# Nanobody variants against a barrier-to-autointegration factor-like protein

The target was the barrier-to-autointegration factor-like protein from Anthophila.

Target sequence: MSSTSQKHKNFVAEPMGDKPVTDLAGVGEVLGRRLEAAGFDKAYVVLGQYLVLKKNRELFQEWMKDACSANAKQSSDCYQCLSDWCEEFL

Starting nanobody, numbered sequentially along the chain: QVQLVETGGGLVQPGGSLRLSCTASGFTISRAGMHWVRQAPGKGLEWLSGIRAAGGRTFYADSVKGRFTISRDNAKNTLYLQMNSLQPDDTAVYFCAKGFMSGGRFEAHYWGQGTQVTVSS

The two are predicted to dock like this:
């Protein structure tokens, strides 16, 4: 079921810097283009939204559904990727 | 080339203490999540302790909380595990690892080779 992808593992391996939004687990080319169109072109901008929502999983996943039409798996993977990154680096 | 080298293992009597060291090369430990994990004979891997990249916040498994202390010396790029009040069931190979916790499960990017700790009368 919920196993950590290589994309997730790679993202959490280091500070995110200026990495594109598509480096986040769960965010492929299609979601990435939608997020970029909404002004979320860097992983750190999506981290900003996650923090503004006070790390609330349900609110963040709902936001992803609304902002880029993420499905349940995509939004869950992205949330967990950011959560794990924050636990190691923030 | 990332390398993690553990030292400081050995034979110790019950109730004794040991300090393990792990010298890292190929990356800066203050920019990585660093962890200690052990494997007792015939058993699986057991995550013991971690230290965050930023801020240095420390975490411990219940089995070692209060007896083991993780720390690091960023100037020497070295991670430590101070182990006190050792008991026979602490006997294991101890690994230093760069990695992270996800859903309560440890995942490593890199492992050290391990150092043997034996607690015996």
């Amino acid at each position: 079921m919920s196993s950590t992808s290589q994309k997730h593992k790679n993202f959490v391996a280091e500070p995110m810097g200026d990495k594109p939004v598509t480096d986040l687990a769960g965010v492929g080319e299609v979601l990435g283009r939608r997020l970029e169109a909404a002004g979320f072109d860097k992983a750190y901008v999506v981290l900003g939204q996650y923090l503004v929502l006070k790390k609330n999983r349900e609110l963040f996943q709902e936001w992803m559904k609304d902002a880029c039409s993420a499905n349940a798996k995509q939004s869950s993977d992205c949330y967990q990727c950011l959560s794990d990154w924050c636990e190691e680096f923030l | 080339q990332v390398q993690l080298v553990e030292t400081g293992g050995g034979l110790v009597q019950p109730g004794g203490s040991l300090r393990l060291s792990c010298t890292a090369s190929g990356f800066t430990i203050s920019r990585a999540g660093m962890h200690w994990v052990r494997q007792a004979p015939g058993k699986g891997l057991e995550w013991l302790s971690g230290i965050r990249a930023a801020g240095g916040r420390t975490f411990y498994a219940d089995s070692v909380k209060g007896r083991f202390t993780i720390s690091r010396d960023n100037a020497k790029n070295t991670l430590y595990l101070q182990m006190n009040s050792l008991q026979p069931d602490d006997t294991a190979v101890y690994f230093c690892a760069k990695g992270f916790m996800s859903g309560g499960r440890f995942e490593a990017h890199y492992w050290g080779q391990g150092t043997q700790v034996t607690v015996s009368s």

All structures and binding outcomes here were computed predictions, and none was measured experimentally.

## CDR3 and its neighbouring loops

The first candidate combined Ala54Val in the binder's CDR2 with Ser102Thr and Gly103Arg in CDR3, and predicted affinity stayed about level. Val54 lay against target Phe89 as alanine had, and Thr102, which retains a hydroxyl, kept the hydrogen bond to target Asp84. Arg103 rested on target Gln80, which glycine had only grazed. The starting design was kept.

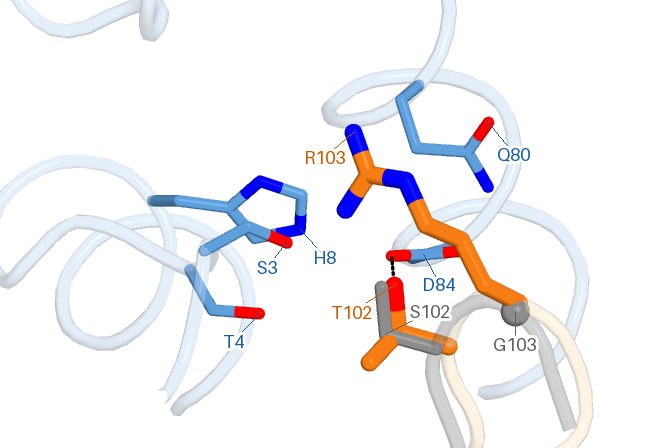
Ser102Thr and Gly103Arg near target Thr4, His8, Gln80 and Asp84, with old side chains gray, new ones orange and target residues blue. The close-ups each come from a single predicted structure, whose polar contacts are dashed; the text follows the consensus of the predictions, so the two can differ.

With Glu107Arg and His109Lys in CDR3, predicted affinity fell sharply. Glu107 had hydrogen-bonded to target Thr4, while His109 had bonded to the backbone of target Lys9 and packed against Lys9 and Ala13. The variant could not be placed reliably on the target, perhaps because the added positive charge was unwelcome near Lys9.

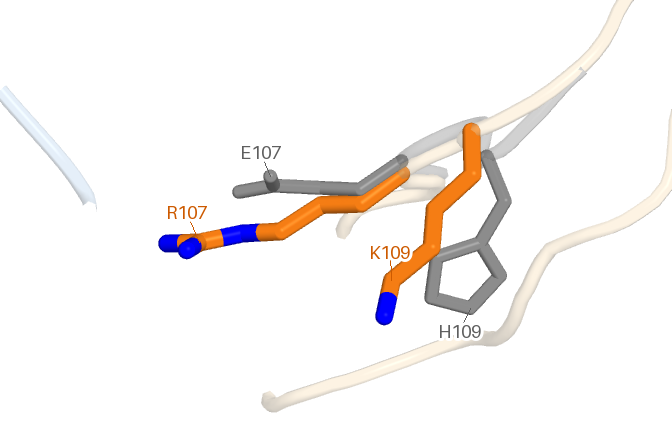
His109Lys and Glu107Arg, with the earlier binder superimposed on the new pose.

Glu107Met alone was predicted to be neutral and was not carried forward. Methionine gave up the hydrogen bond to target Thr4 but still packed there, and binder Arg31 settled against target Pro15. That hydrogen bond therefore seemed dispensable.

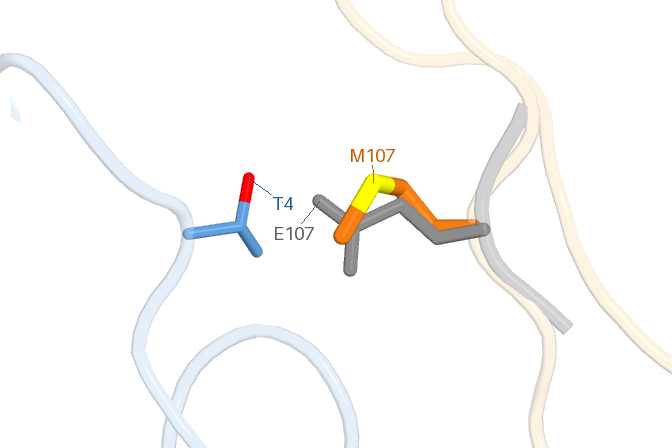
Glu107Met beside target Thr4.

Phe100Val, in CDR3, was predicted to be strongly deleterious. The phenyl ring had packed against target His8, Lys9, Val12 and Glu88, bridging helical segments from both ends of the chain. With valine no dependable binding mode emerged, suggesting that a short, branched side chain could not span this surface.

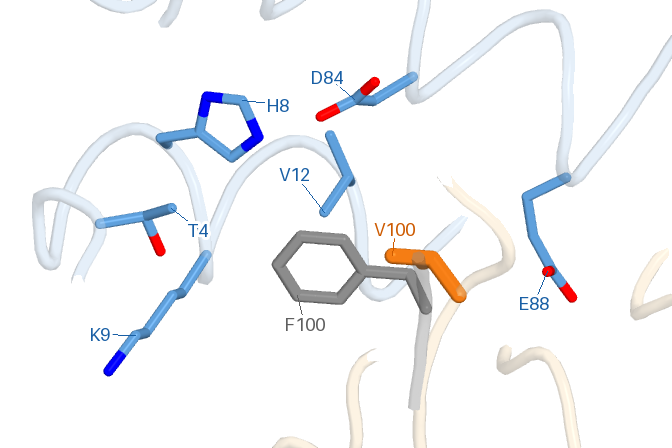
Phe100Val among target His8, Lys9, Val12, Asp84 and Glu88.

Pairing Glu107Met with His109Asp was expected to hurt badly, and it left the binder's position uncertain. Because the methionine had been tolerated alone, suspicion fell on Asp109. A short carboxylate would probably replace neither histidine's hydrogen bond to the backbone of target Lys9 nor its packing on target Ala13.

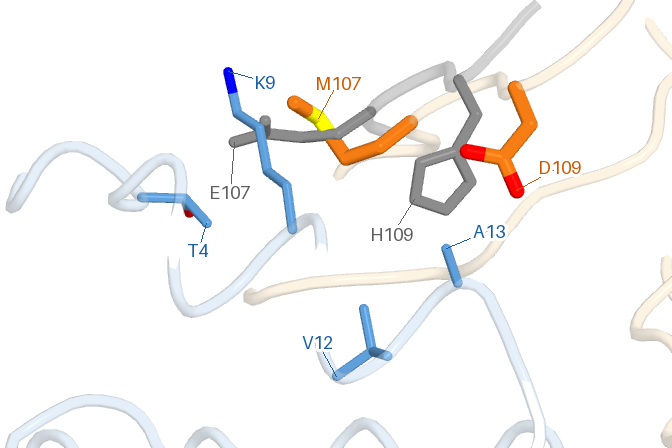
His109Asp and Glu107Met with target Thr4, Lys9, Val12 and Ala13.

Ala32Gly in CDR1 together with His109Asn was predicted to be harmless, though no better than the start, and was set aside. Asn109, whose amide can donate a hydrogen bond, kept the bond to target Lys9 and the packing on Ala13, but no longer packed on Lys9. Gly32 brushed target Phe89, binder Arg31 met target Pro15, and binder Glu107 lost its bond to target Thr4.

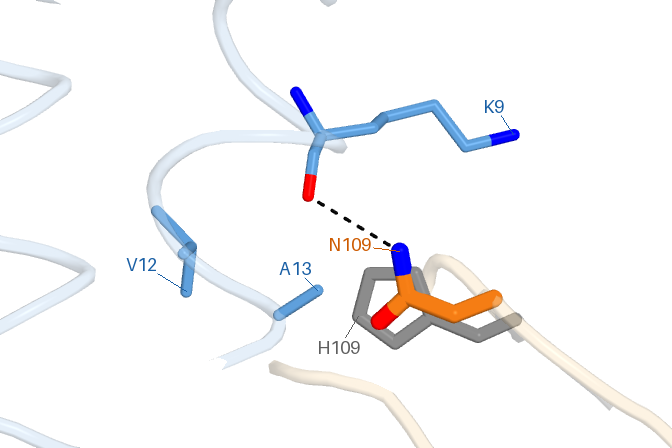
His109Asn with target Lys9, Val12 and Ala13.

## Small residues of CDR1 and CDR3

Gly99Ser in CDR3 lowered predicted affinity steeply. Glycine had only skimmed target Glu88, and the serine variant had no trustworthy pose, so contacts did not explain the loss. The loop may have needed glycine's small size or backbone freedom.

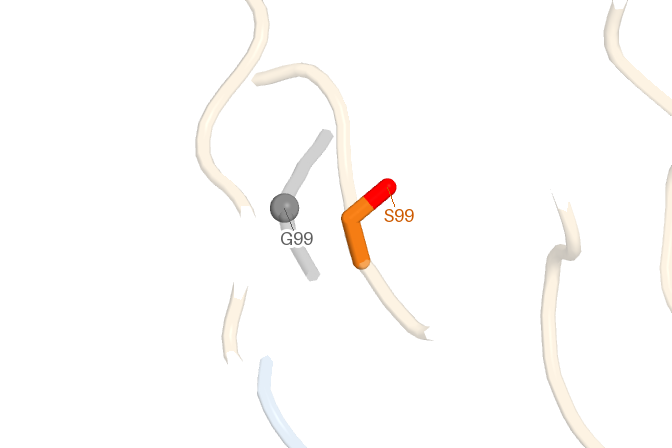
Close-up of Gly99Ser in the binder.

The next candidate carried Arg31Trp, Gly99Asn and Arg105Thr, and was predicted to be very harmful. The original residues had made only glancing contacts: Arg31 with target Pro15 and Phe89, Gly99 with target Glu88, and Arg105 with target Ser2 and Ser3. No convincing complex was modelled. This fitted a need for glycine at position 99, although the other substitutions could have contributed.

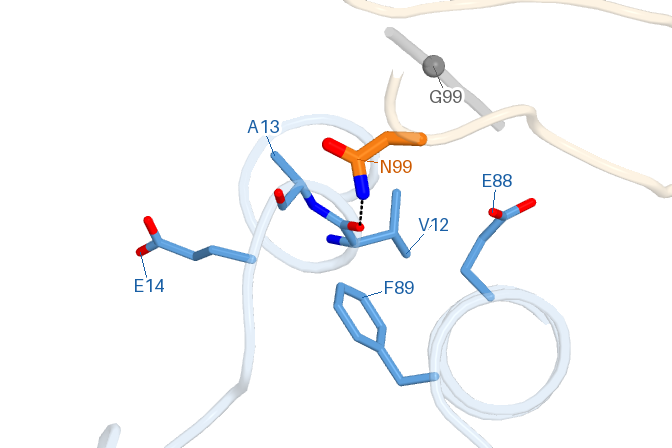
Gly99Asn with target Val12, Ala13, Glu14, Glu88 and Phe89.

Predicted affinity also dropped far with Ala108Ser in CDR3. Alanine had hydrogen-bonded to target Lys9 through its backbone, which serine could in principle have done too, yet the variant found no settled pose. The contacts offered no explanation, though a polar side chain might have disturbed the loop's shape.

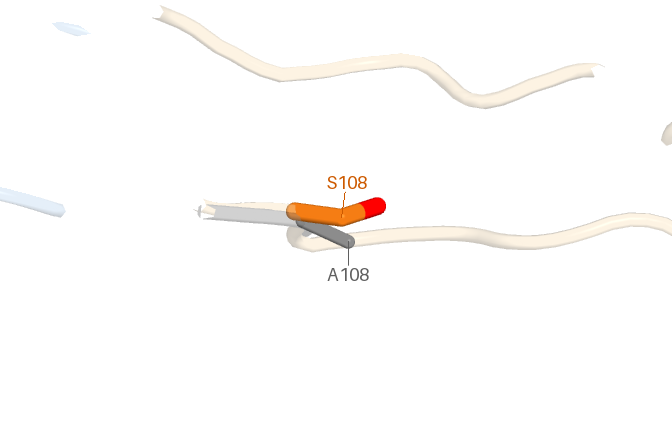
Close-up of Ala108Ser in the binder.

Gly33Glu in CDR1 with Ser102Gly was expected to hurt severely. Gly33 had sat just within reach of target Glu88, and Ser102 had bonded to target Asp84, whereas the variant's placement was unreliable. Setting one acid beside another and removing a hydroxyl were both plausible causes. The start remained the best design so far.

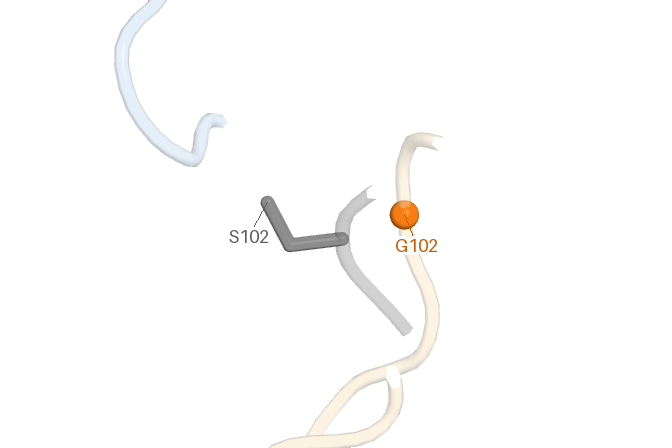
Ser102Gly, with the earlier binder overlaid on the new pose.

## CDR2 and the target's C-terminus

Gly55Arg in CDR2 raised predicted affinity, giving a new best design so far. Glycine had made no lasting contact, and arginine only grazed target Leu90. Elsewhere, the backbones of binder Gly33 and Ala53 gained hydrogen bonds to target Glu88, while binder Phe100 and Glu107 stopped packing on target Glu88 and Thr4, respectively. The benefit may have come from a shifted loop or from positive charge near the target's acidic end.

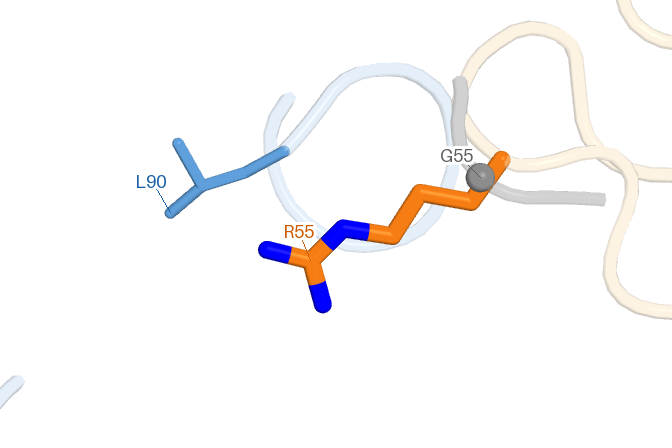
Gly55Arg beside target Leu90.

On that background, Ala53Val, Arg55Lys and Gly103Gln were together predicted to be beneficial, and all were carried forward. Val53 kept alanine's backbone bonds to target Glu88 and its packing on Phe89, and added packing on Glu88. Lys55 preserved the charge without a steady contact, and Gln103 reached target Gln80. Binder Ala54, Phe100 and Glu107 also gained packing on target Leu90, Asp84 and Thr4, respectively. The fit appeared closer overall, but no single substitution could be credited.

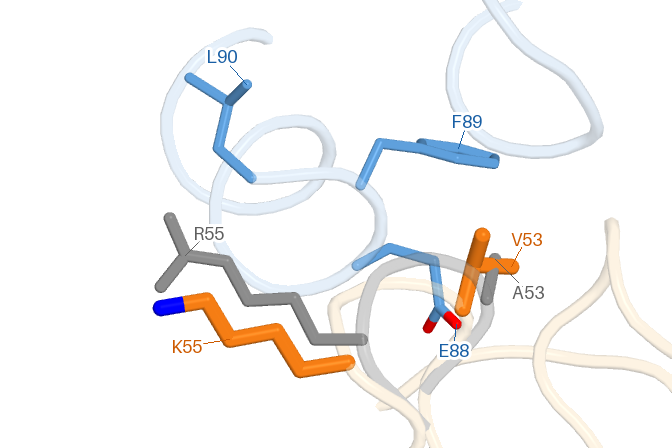
Ala53Val and Arg55Lys with target Glu88, Phe89 and Leu90.

## CDR3 at target Asp84

Ser102Pro was predicted to be highly deleterious relative to the new best design so far. Serine's hydrogen bond to target Asp84 gave way to faint contacts with Thr4 and Asp84. Binder Phe100 also came away from Asp84, and Gln103 from target Gln80. Proline lacks a hydroxyl and restricts the backbone, and either could have been responsible.

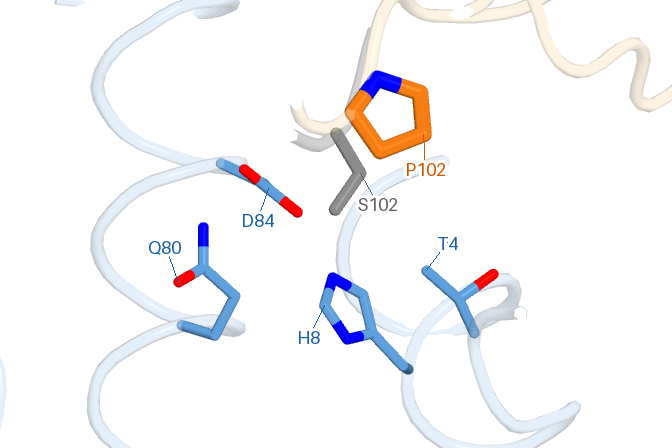
Ser102Pro with target Thr4, His8, Gln80 and Asp84.

A candidate combining Ala32Gly, Ile51Leu and Ser102Ala showed a large fall in predicted affinity. Binder positions 32 and 51 stayed at the fringe of target Glu88, but Ala102 could not hydrogen-bond to target Asp84. Binder Phe100 lost its packing on Asp84, and Glu107 let go of target Thr4. The missing hydroxyl was the likeliest cause, given that threonine had been tolerated, although it was not tested in isolation.

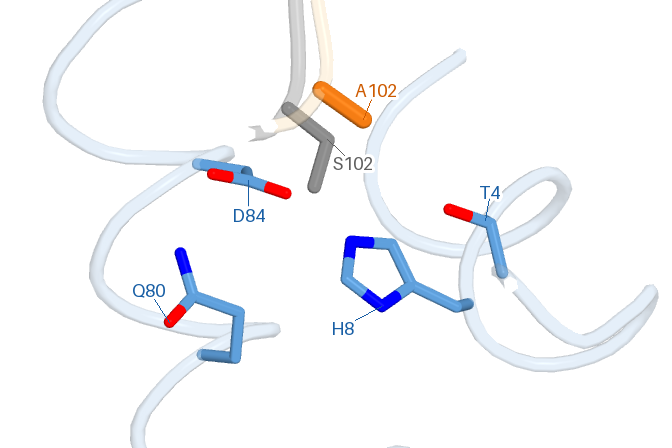
Ser102Ala with target Thr4, His8, Gln80 and Asp84.

## CDR2 at target Glu88 and Phe89

Val53Ala, Gln103Arg and His109Asn were jointly expected to hurt a great deal. Ala53 lost the packing on target Glu88, Arg103 stayed against target Gln80, and Asn109 kept its bond to target Lys9 without packing on Lys9 or Ala13. Binder Ala54 lost its backbone bond to target Glu88 and its contact with Leu90, and binder Ala108 its bond to Lys9. Gains elsewhere, including a salt bridge from binder Glu107 to Lys9, did not compensate. Each new residue had been tolerated earlier, so the cost probably depended on the combination or the background.

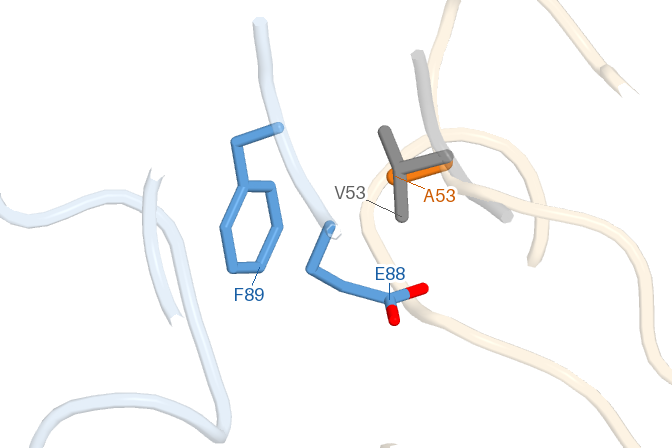
Val53Ala with target Glu88 and Phe89.

Phe100Thr sent predicted affinity far down. The ring had covered target His8, Lys9, Val12 and Asp84, and without it the binder had no well-defined placement. Threonine resembles valine in shape, so both results pointed to a need for a large side chain here.

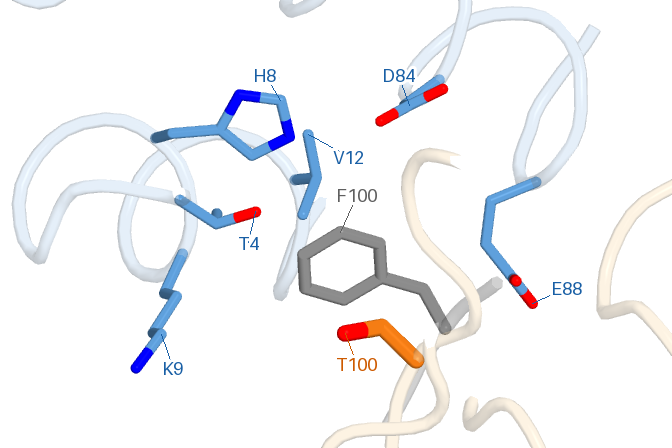
Phe100Thr among target His8, Lys9, Val12, Asp84 and Glu88.

Val53Trp was predicted to be severely harmful. Tryptophan packed on target Pro15 and Phe89 and bonded to the Phe89 backbone, but binder residues 33, 53 and 54 lost their backbone bonds to target Glu88, and Arg52 lost its salt bridge there. New contacts, including those from binder Phe100 and Met101 to Glu88, were not enough. The bulky indole seemed to have displaced the network around that glutamate.

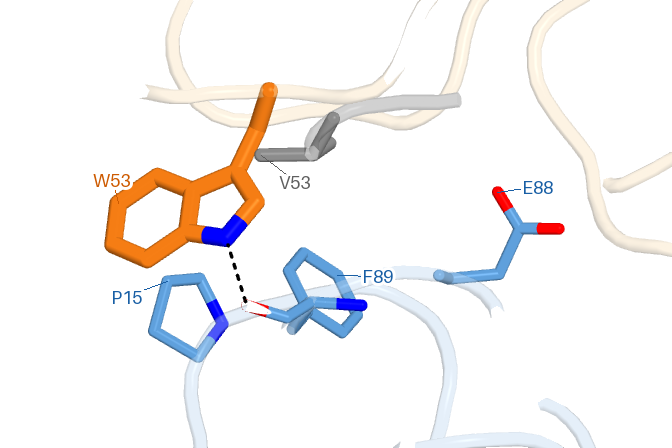
Val53Trp with target Pro15, Glu88 and Phe89.

Val53Ala with Ala54Phe was predicted to be helpful, and both were kept. Ala53 gave up packing on target Glu88 but retained its backbone bonds there and its contact with Phe89. Phe54 lay against target Pro15 and Phe89, whereas alanine had touched Phe89 and Leu90 and bonded to the Glu88 backbone. An aromatic ring plausibly suited this nonpolar patch, perhaps with the smaller neighbour making room, but neither substitution was tried alone.

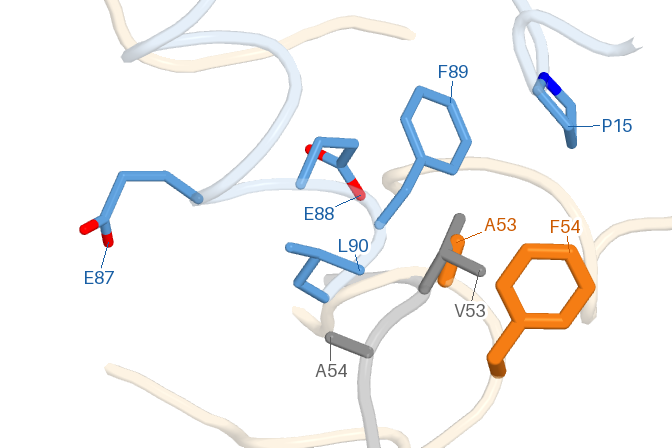
Val53Ala and Ala54Phe with target Pro15, Glu87, Glu88, Phe89 and Leu90.

## The whole interface

That candidate was the best overall, with predicted affinity far above the start. It differed from the starting nanobody by Ala54Phe, Gly55Lys and Gly103Gln.

Final sequence: QVQLVETGGGLVQPGGSLRLSCTASGFTISRAGMHWVRQAPGKGLEWLSGIRAFKGRTFYADSVKGRFTISRDNAKNTLYLQMNSLQPDDTAVYFCAKGFMSQGRFEAHYWGQGTQVTVSS

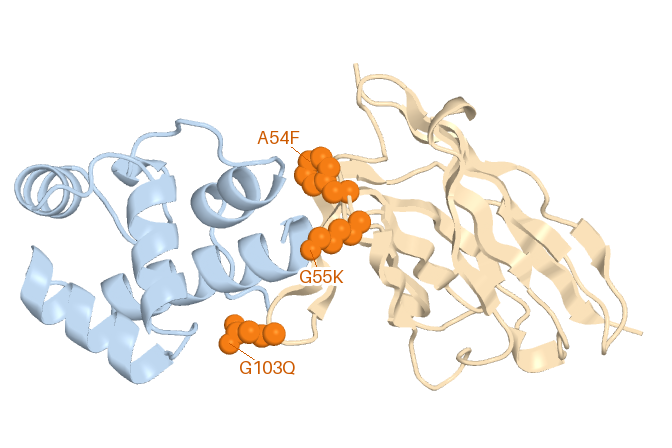
The final complex, with the target pale blue, the binder pale orange and side chains that differ from the start as orange spheres.

In CDR3, the predictions favored a large aromatic residue at position 100, lying across target His8, Lys9 and Val12, and a small hydroxyl side chain at 102 for target Asp84. Histidine at 109 supplied both a hydrogen bond and packing around target Lys9 and Ala13, supported by binder Lys98 and the backbone of Ala108. Glutamine at 103 fitted against target Gln80, and position 107 accepted either glutamate or methionine at target Thr4.

At the target's C-terminus, they favored binder Gly33 and a small residue at 53, alanine or valine, whose backbones held target Glu88. Binder Arg52 formed salt bridges with target Glu87 and Glu88, and Arg57 with Glu87. The leading design also had phenylalanine at 54 for target Pro15 and Phe89, and a basic residue at 55.

The predictions argued against shrinking binder Phe100, replacing Gly99, or placing tryptophan at 53, proline at 102 or serine at 108. With less certainty, because the evidence came from combined substitutions, they also disfavored glutamate at 33, glycine or alanine at 102, and a charged replacement for His109.